Q: The target is the C-terminal region of a TonB protein from an unclassified Prevotella: MVQTKAQENVQDDGKYTAGLLKAGDEAPDFVIENGDTLAGMHLKDFRGRYVVLDFWASWCGDCRREIPAVKALHKRFASDGVVFIGVSVDQKKEAWMKCVRDNGMDWVHHSELKPWKETGISADYNIKWIPTMYVVDPKGRIALATIKTEEVEKYLSSVF

The starting minibinder, 83 residues long, is: NDLEEVKEELKEVSESLDDDRIDELARKARRLMREHPEDEEVSDVFMDVHHSLQEIVGDEVLDDEEAKKIFSELIEEVKEVEQ

Co-folded model of the target and the binder:
Amino acid sequence: MVQTKAQENVQDDGKYTAGLLKAGDEAPDFVIENGDTLAGMHLKDFRGRYVVLDFWASWCGDCRREIPAVKALHKRFASDGVVFIGVSVDQKKEAWMKCVRDNGMDWVHHSELKPWKETGISADYNIKWIPTMYVVDPKGRIALATIKTEEVEKYLSSVF
Amino acid sequence: NDLEEVKEELKEVSESLDDDRIDELARKARRLMREHPEDEEVSDVFMDVHHSLQEIVGDEVLDDEEAKKIFSELIEEVKEVEQ
């Protein structure tokens, strides 16, 4: 179906971005769990670095189509010290980790392994649509919230 | 109405677990979500239908009993919005 008309300029799903945390808000903290790396670290342990949070799920077709773009972001900006954390709303570790392996998503991964609506992180970040990305600045504040990967690229390019 | 229609389709598809029909209903739900922009409750329930059906089709380790539980929860969610 064609995108909706003139009342939406950036996304046809604008209500899902309007409710996201805004630039300047303190990024809610969380503990990295259930992935293979950095378990037990808090988001706040990354002060001094930009952090990209990528909210997704292995079962989400839109998310999977964006994986190449997220990999390109990681390839381009990880050497500048940008930390990437995939935040998955998968309920099953097997499906989640298989997707991570099969697609070469070689960055930090976190999941509560609960239904999306039951995860604390989704409530804290007001996630009502996936994929959704946040950029957190070195002081722990939201720099960007978007459903478009190209906006993350544009933002990071302006910083680095 | 659209809520009644989706509710009945969820019931039918939950019995067959036909991936093509589930996919079709997921696409319909996404379309209906966009057609109700002013009614947050209605558009949110169609969004939930869309994403949950994607999970059912896309999760290779999800078994039929788990899928039927998700269908039951979606049907209940739609009923709550209908009142």

Where is the site?

A: It includes the target's loop residues W59, Q91, K92, K128, W129 and I130, and helical residues such as K15, Y16, G61 and W116. Every structure and every effect on binding here is a computed prediction, not a measurement.

Q: How would binding shift if the binder took on Q54E?

A: It would probably strengthen greatly. The start has no reliable placement on the target, whereas E54, in helix 3, rests against target W59 and hydrogen-bonds to the backbone of target G61. This variant becomes the parent, the design that swaps build on.

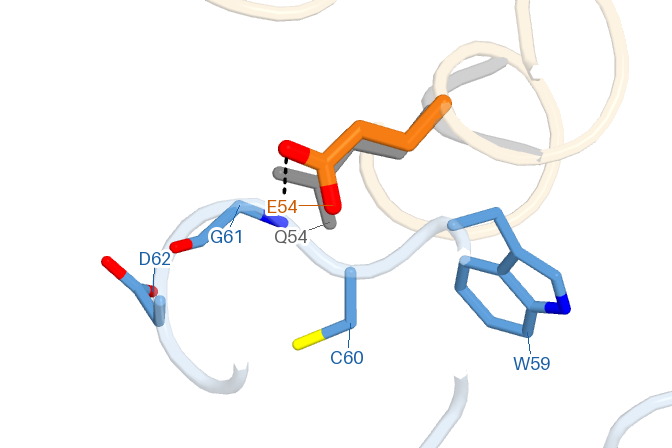
Q54E beside target W59 and G61, with the old side chain gray, the new one orange and target residues blue. Only one of the repeated predictions is pictured each time, with dashes for its possible hydrogen bonds; a bond that most other predictions lack is treated as absent in the text.

Q: True or false: M47I would cost the binder some binding.

A: False; it is predicted to gain. Isoleucine keeps this helix 3 position against target Y16 and W129 but leaves target K128, which now forms a salt bridge with binder D44. Binder H50 also meets W129. The shorter side chain may let its neighbours settle closer. M47I carries forward.

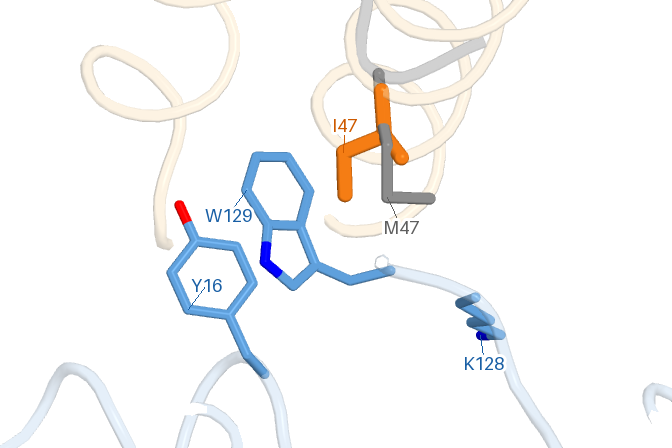
M47I with target Y16, K128 and W129.

Q: Where does E54Q stand relative to the parent?

A: Far behind in predicted binding. Glutamine still touches target W59 but loses C60 and the G61 hydrogen bond, and new contacts elsewhere don't compensate. A charged carboxylate is probably the better partner for that backbone NH.

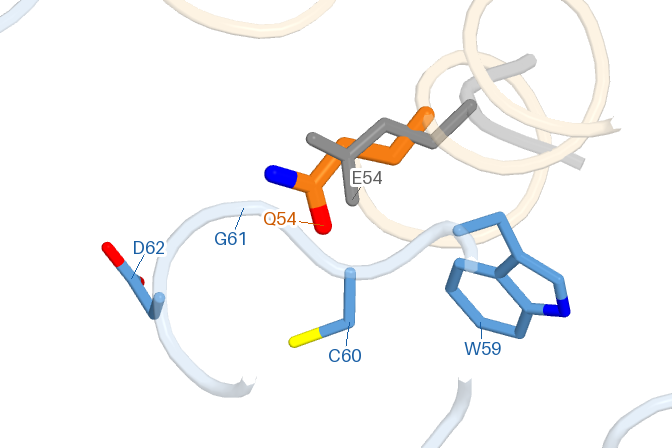
E54Q with target W59, C60 and G61.

Q: What would D44E do to binding?

A: Probably little, so the parent stays. Either acid in this helix 3 position pairs with target K128. Glutamate adds some packing there, but the extra length seems to bring no advantage.

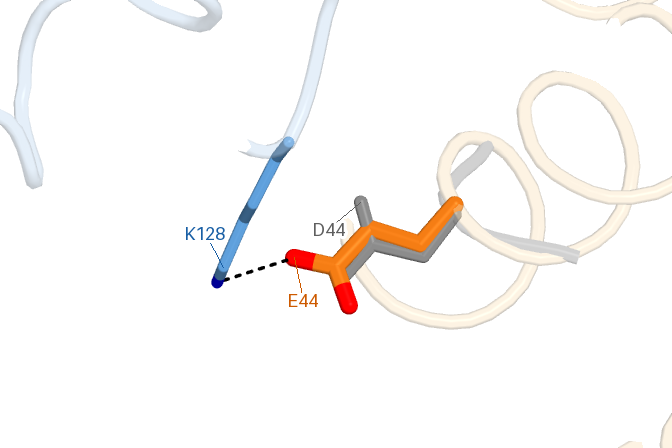
D44E beside target K128.

Q: True or false: M33A would weaken binding.

A: True, some predicted binding is lost. Methionine in helix 2 lies against target W129, while alanine only grazes target Y16. Binder R30 now meets W129 and escapes the like charge of target R65, yet apparently cannot replace methionine's hydrophobic cover.

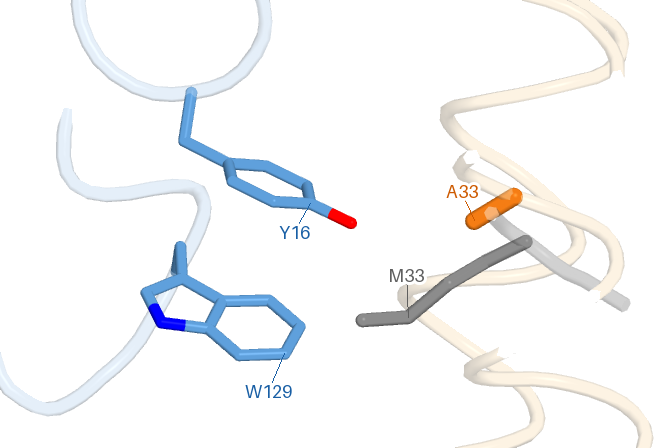
M33A with target Y16 and W129.

Q: How does E54W compare with the parent?

A: It is predicted to fall far behind, with no dependable pose. Tryptophan cannot accept a hydrogen bond from target G61 as glutamate can, and may be too bulky beside target W59 and C60.

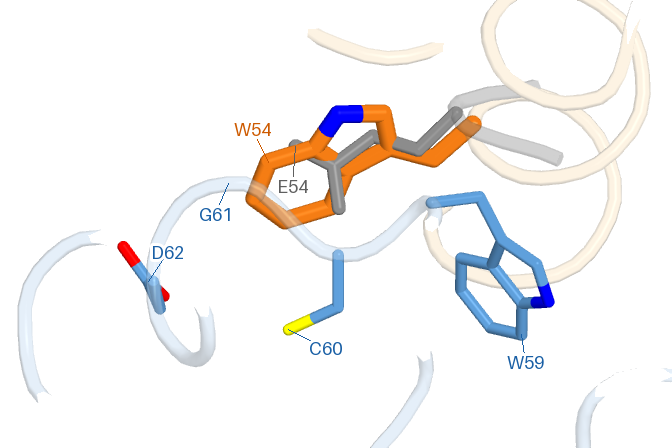
E54W with target W59, C60 and G61.

Q: How would binding respond to E55M?

A: It would likely weaken. Methionine keeps this helix 3 position against target W59 but gives up the hydrogen bond to target Q91, suggesting that packing alone is not enough.

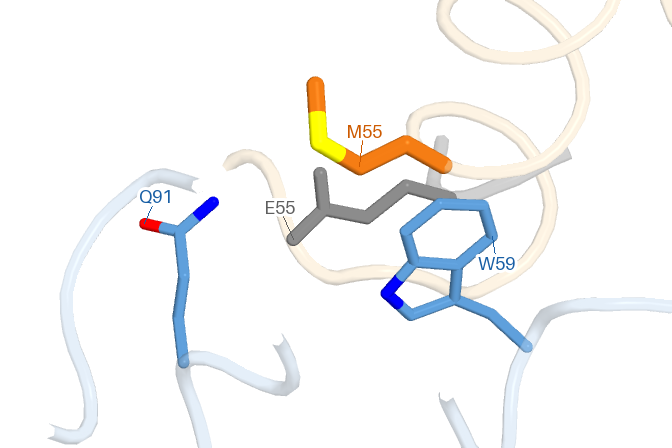
E55M with target W59 and Q91.

Q: True or false: L62F would cost some binding.

A: True, by prediction. This loop leucine only brushes target Q91 and K92. Phenylalanine sits more fully against Q91, but binder E66 loses its salt bridge to K92, plausibly a poor trade.

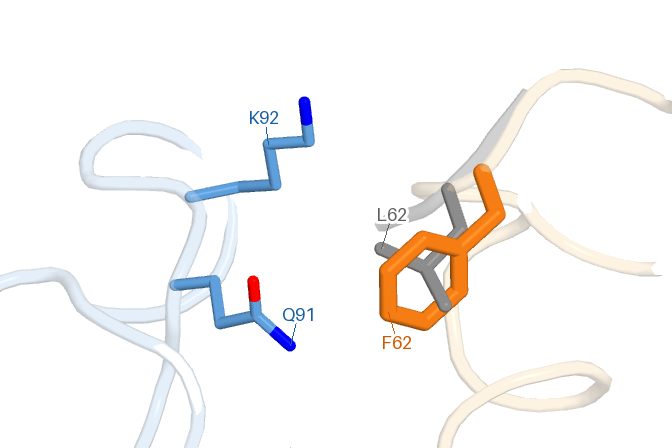
L62F with target Q91 and K92.

Q: Where does H51E stand?

A: Far behind the parent, with no convincing predicted pose. From helix 3, histidine nestles among target W59, W116, W129 and I130. That largely aromatic pocket probably suits a ring and penalizes a buried negative charge.

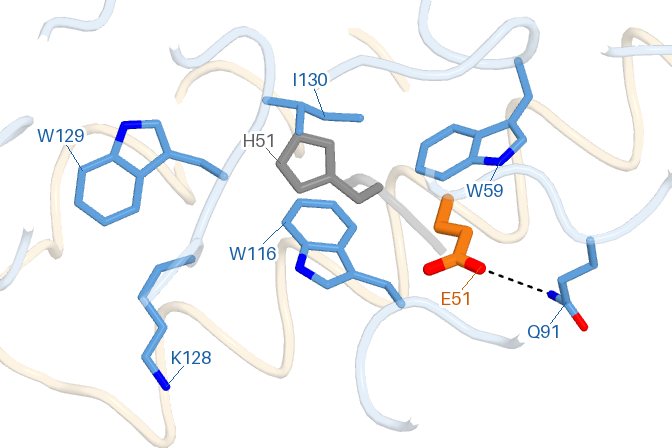
H51E with target W59, W116, W129 and I130.

Q: How would binding shift with E55Y?

A: It would likely weaken sharply. Tyrosine touches target W59 and Q91 but lacks glutamate's hydrogen bond. Target K92 also switches its salt bridge from binder E66 to binder D59 and meets binder V61, so the ring may disturb its surroundings.

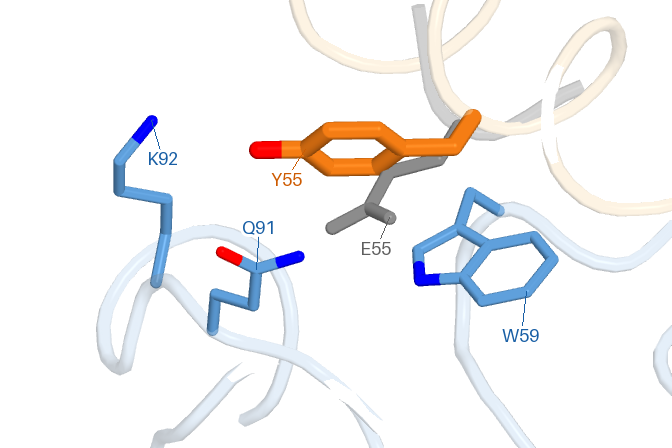
E55Y with target W59, Q91 and K92.

Q: True or false: L62R would reduce binding.

A: True, and the predicted loss is large. Leucine's light touch on target Q91 and K92 gives way to no reliable pose at all. Repulsion between arginine and K92 is one possible cause.

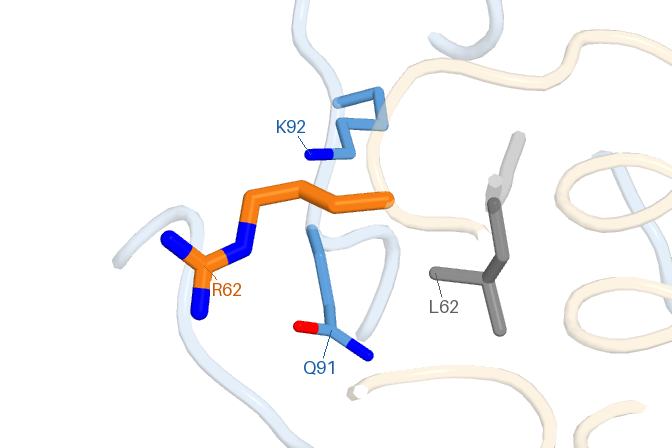
L62R laid onto the parent's pose, with target Q91 and K92.

Q: Where does E15A land against the parent?

A: Far behind, as modelled. Neither side chain at this helix 1 position contacts the target consistently, yet the pose shifts. The contacts don't explain this result.

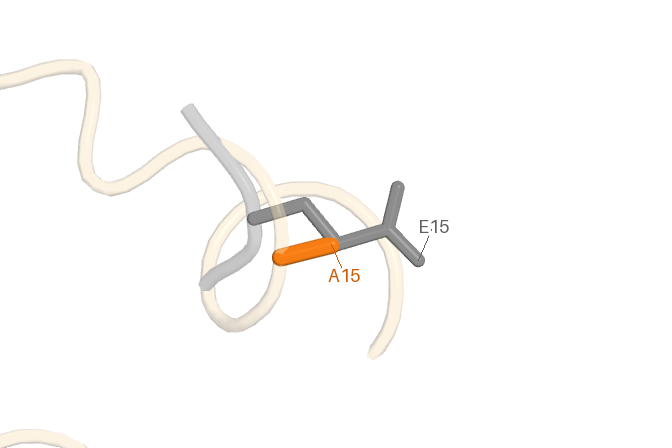
E15A, with no target residue close enough to draw.

Q: What would D59M do to binding?

A: It would likely weaken it. This binder loop position trades a faint contact with target A95 for one with target K92, while binder E77 gains a salt bridge to target K117. None of that clearly accounts for the loss.

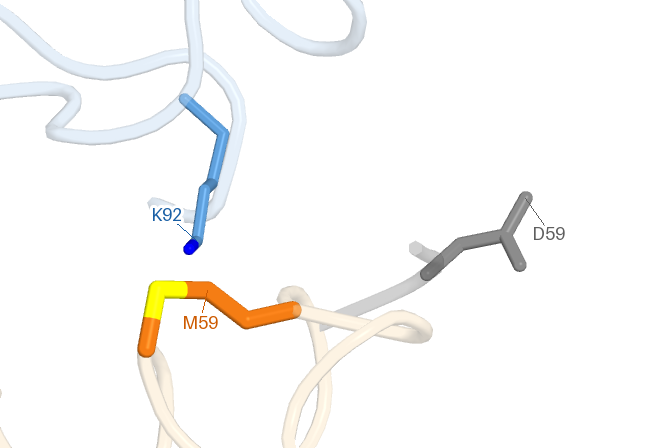
D59M near target K92, with the parent laid onto the new pose.

Q: True or false: E55R would cost binding.

A: True, a great deal is predicted to go. Arginine stays against target W59, and binder V61 reaches target K92, but the hydrogen bond to target Q91 disappears. Methionine and tyrosine lose it too, which suggests it matters; reversing the charge may add to the harm.

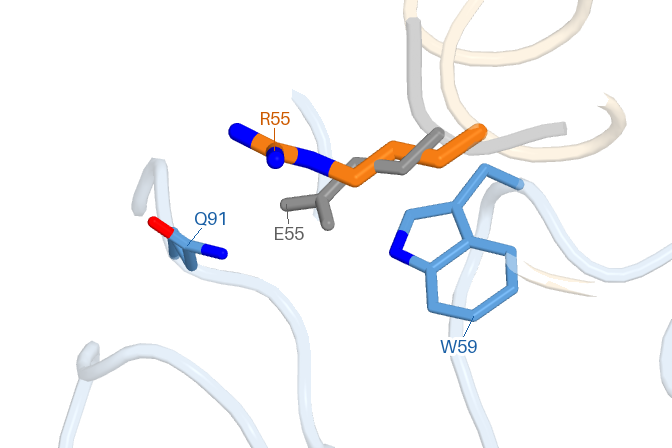
E55R with target W59 and Q91.

Q: How does E66W stand relative to the parent?

A: Far behind in the predictions, without a trustworthy pose. The swap removes the helix 4 acid that pairs with target K92, so that salt bridge may anchor this edge of the interface.

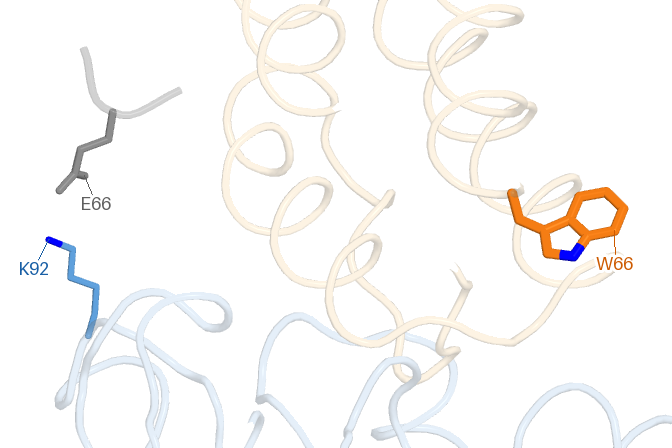
E66W laid onto the parent's pose, with target K92.

Q: How would binding shift with V61Y?

A: It would probably strengthen. Valine in this loop touches target W59, whereas tyrosine lies against target K92, E94 and A95. Binder D59 also meets K92, though it nears the like charge of target D90. The ring's broader packing appears to outweigh that. This variant becomes the parent.

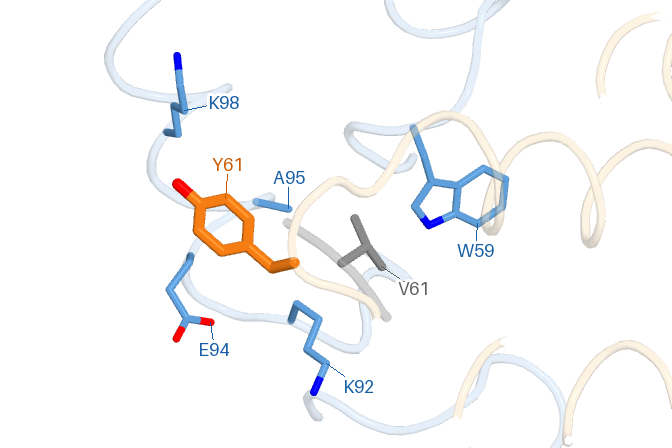
V61Y with target W59, K92, E94 and A95.

Q: True or false: E40N would cost some binding.

A: False; predicted binding stays about level. This helix 3 position exchanges a salt bridge with target K128 for a hydrogen bond to target K15, perhaps an even trade. The parent keeps E40.

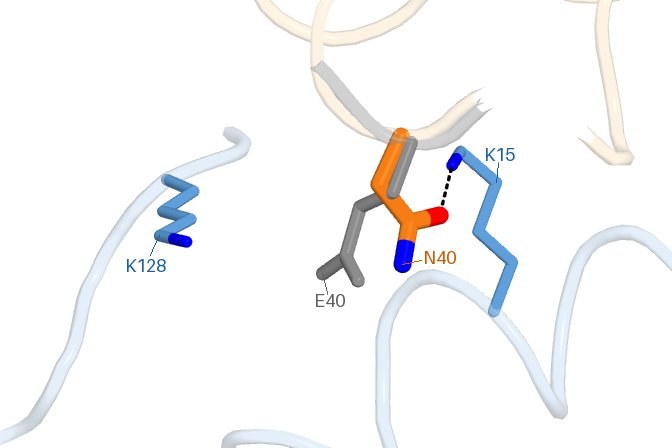
E40N with target K15 and K128.

Q: Which design is best overall?

A: Q54E/M47I/V61Y, which has a confidently modelled interface and is predicted to bind far better than the start: NDLEEVKEELKEVSESLDDDRIDELARKARRLMREHPEDEEVSDVFIDVHHSLEEIVGDEYLDDEEAKKIFSELIEEVKEVEQ

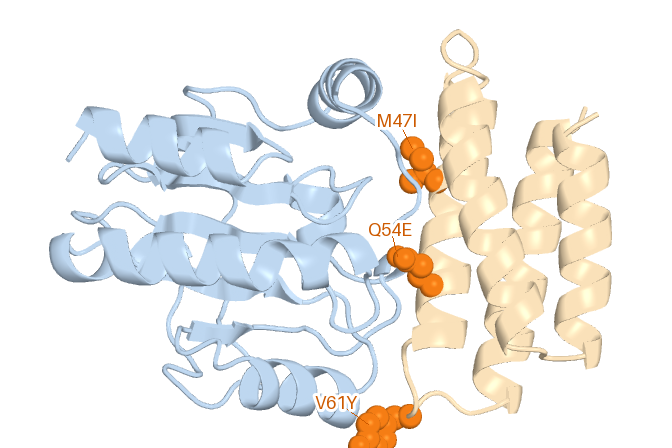
The final complex, with the target pale blue, the binder pale orange and the side chains changed by Q54E/M47I/V61Y as orange spheres.

Q: What does this target want from a binder?

A: The predictions favor a helix laid across the target's aromatic residues. On the binder, that means histidine at 51 among the three tryptophans, compact isoleucine at 47 against target Y16 and W129, and M33 and H50 also covering W129. They favor glutamates at binder positions 54 and 55, both resting on target W59 and hydrogen-bonding to target G61 and Q91 respectively.

Around that core, they favor tyrosine at binder position 61 and acids facing the target's lysines: E66 with K92, D44 with K15 and K128, and D48 with K117, though no swap probes D48. The binder tolerates glutamate at 44 and asparagine at 40.

They argue against replacing binder E54, E55 or E66, putting an acid at 51, trimming M33 to alanine, or placing phenylalanine or arginine at 62. They also favor keeping binder E15 and D59, even though the contacts don't show why.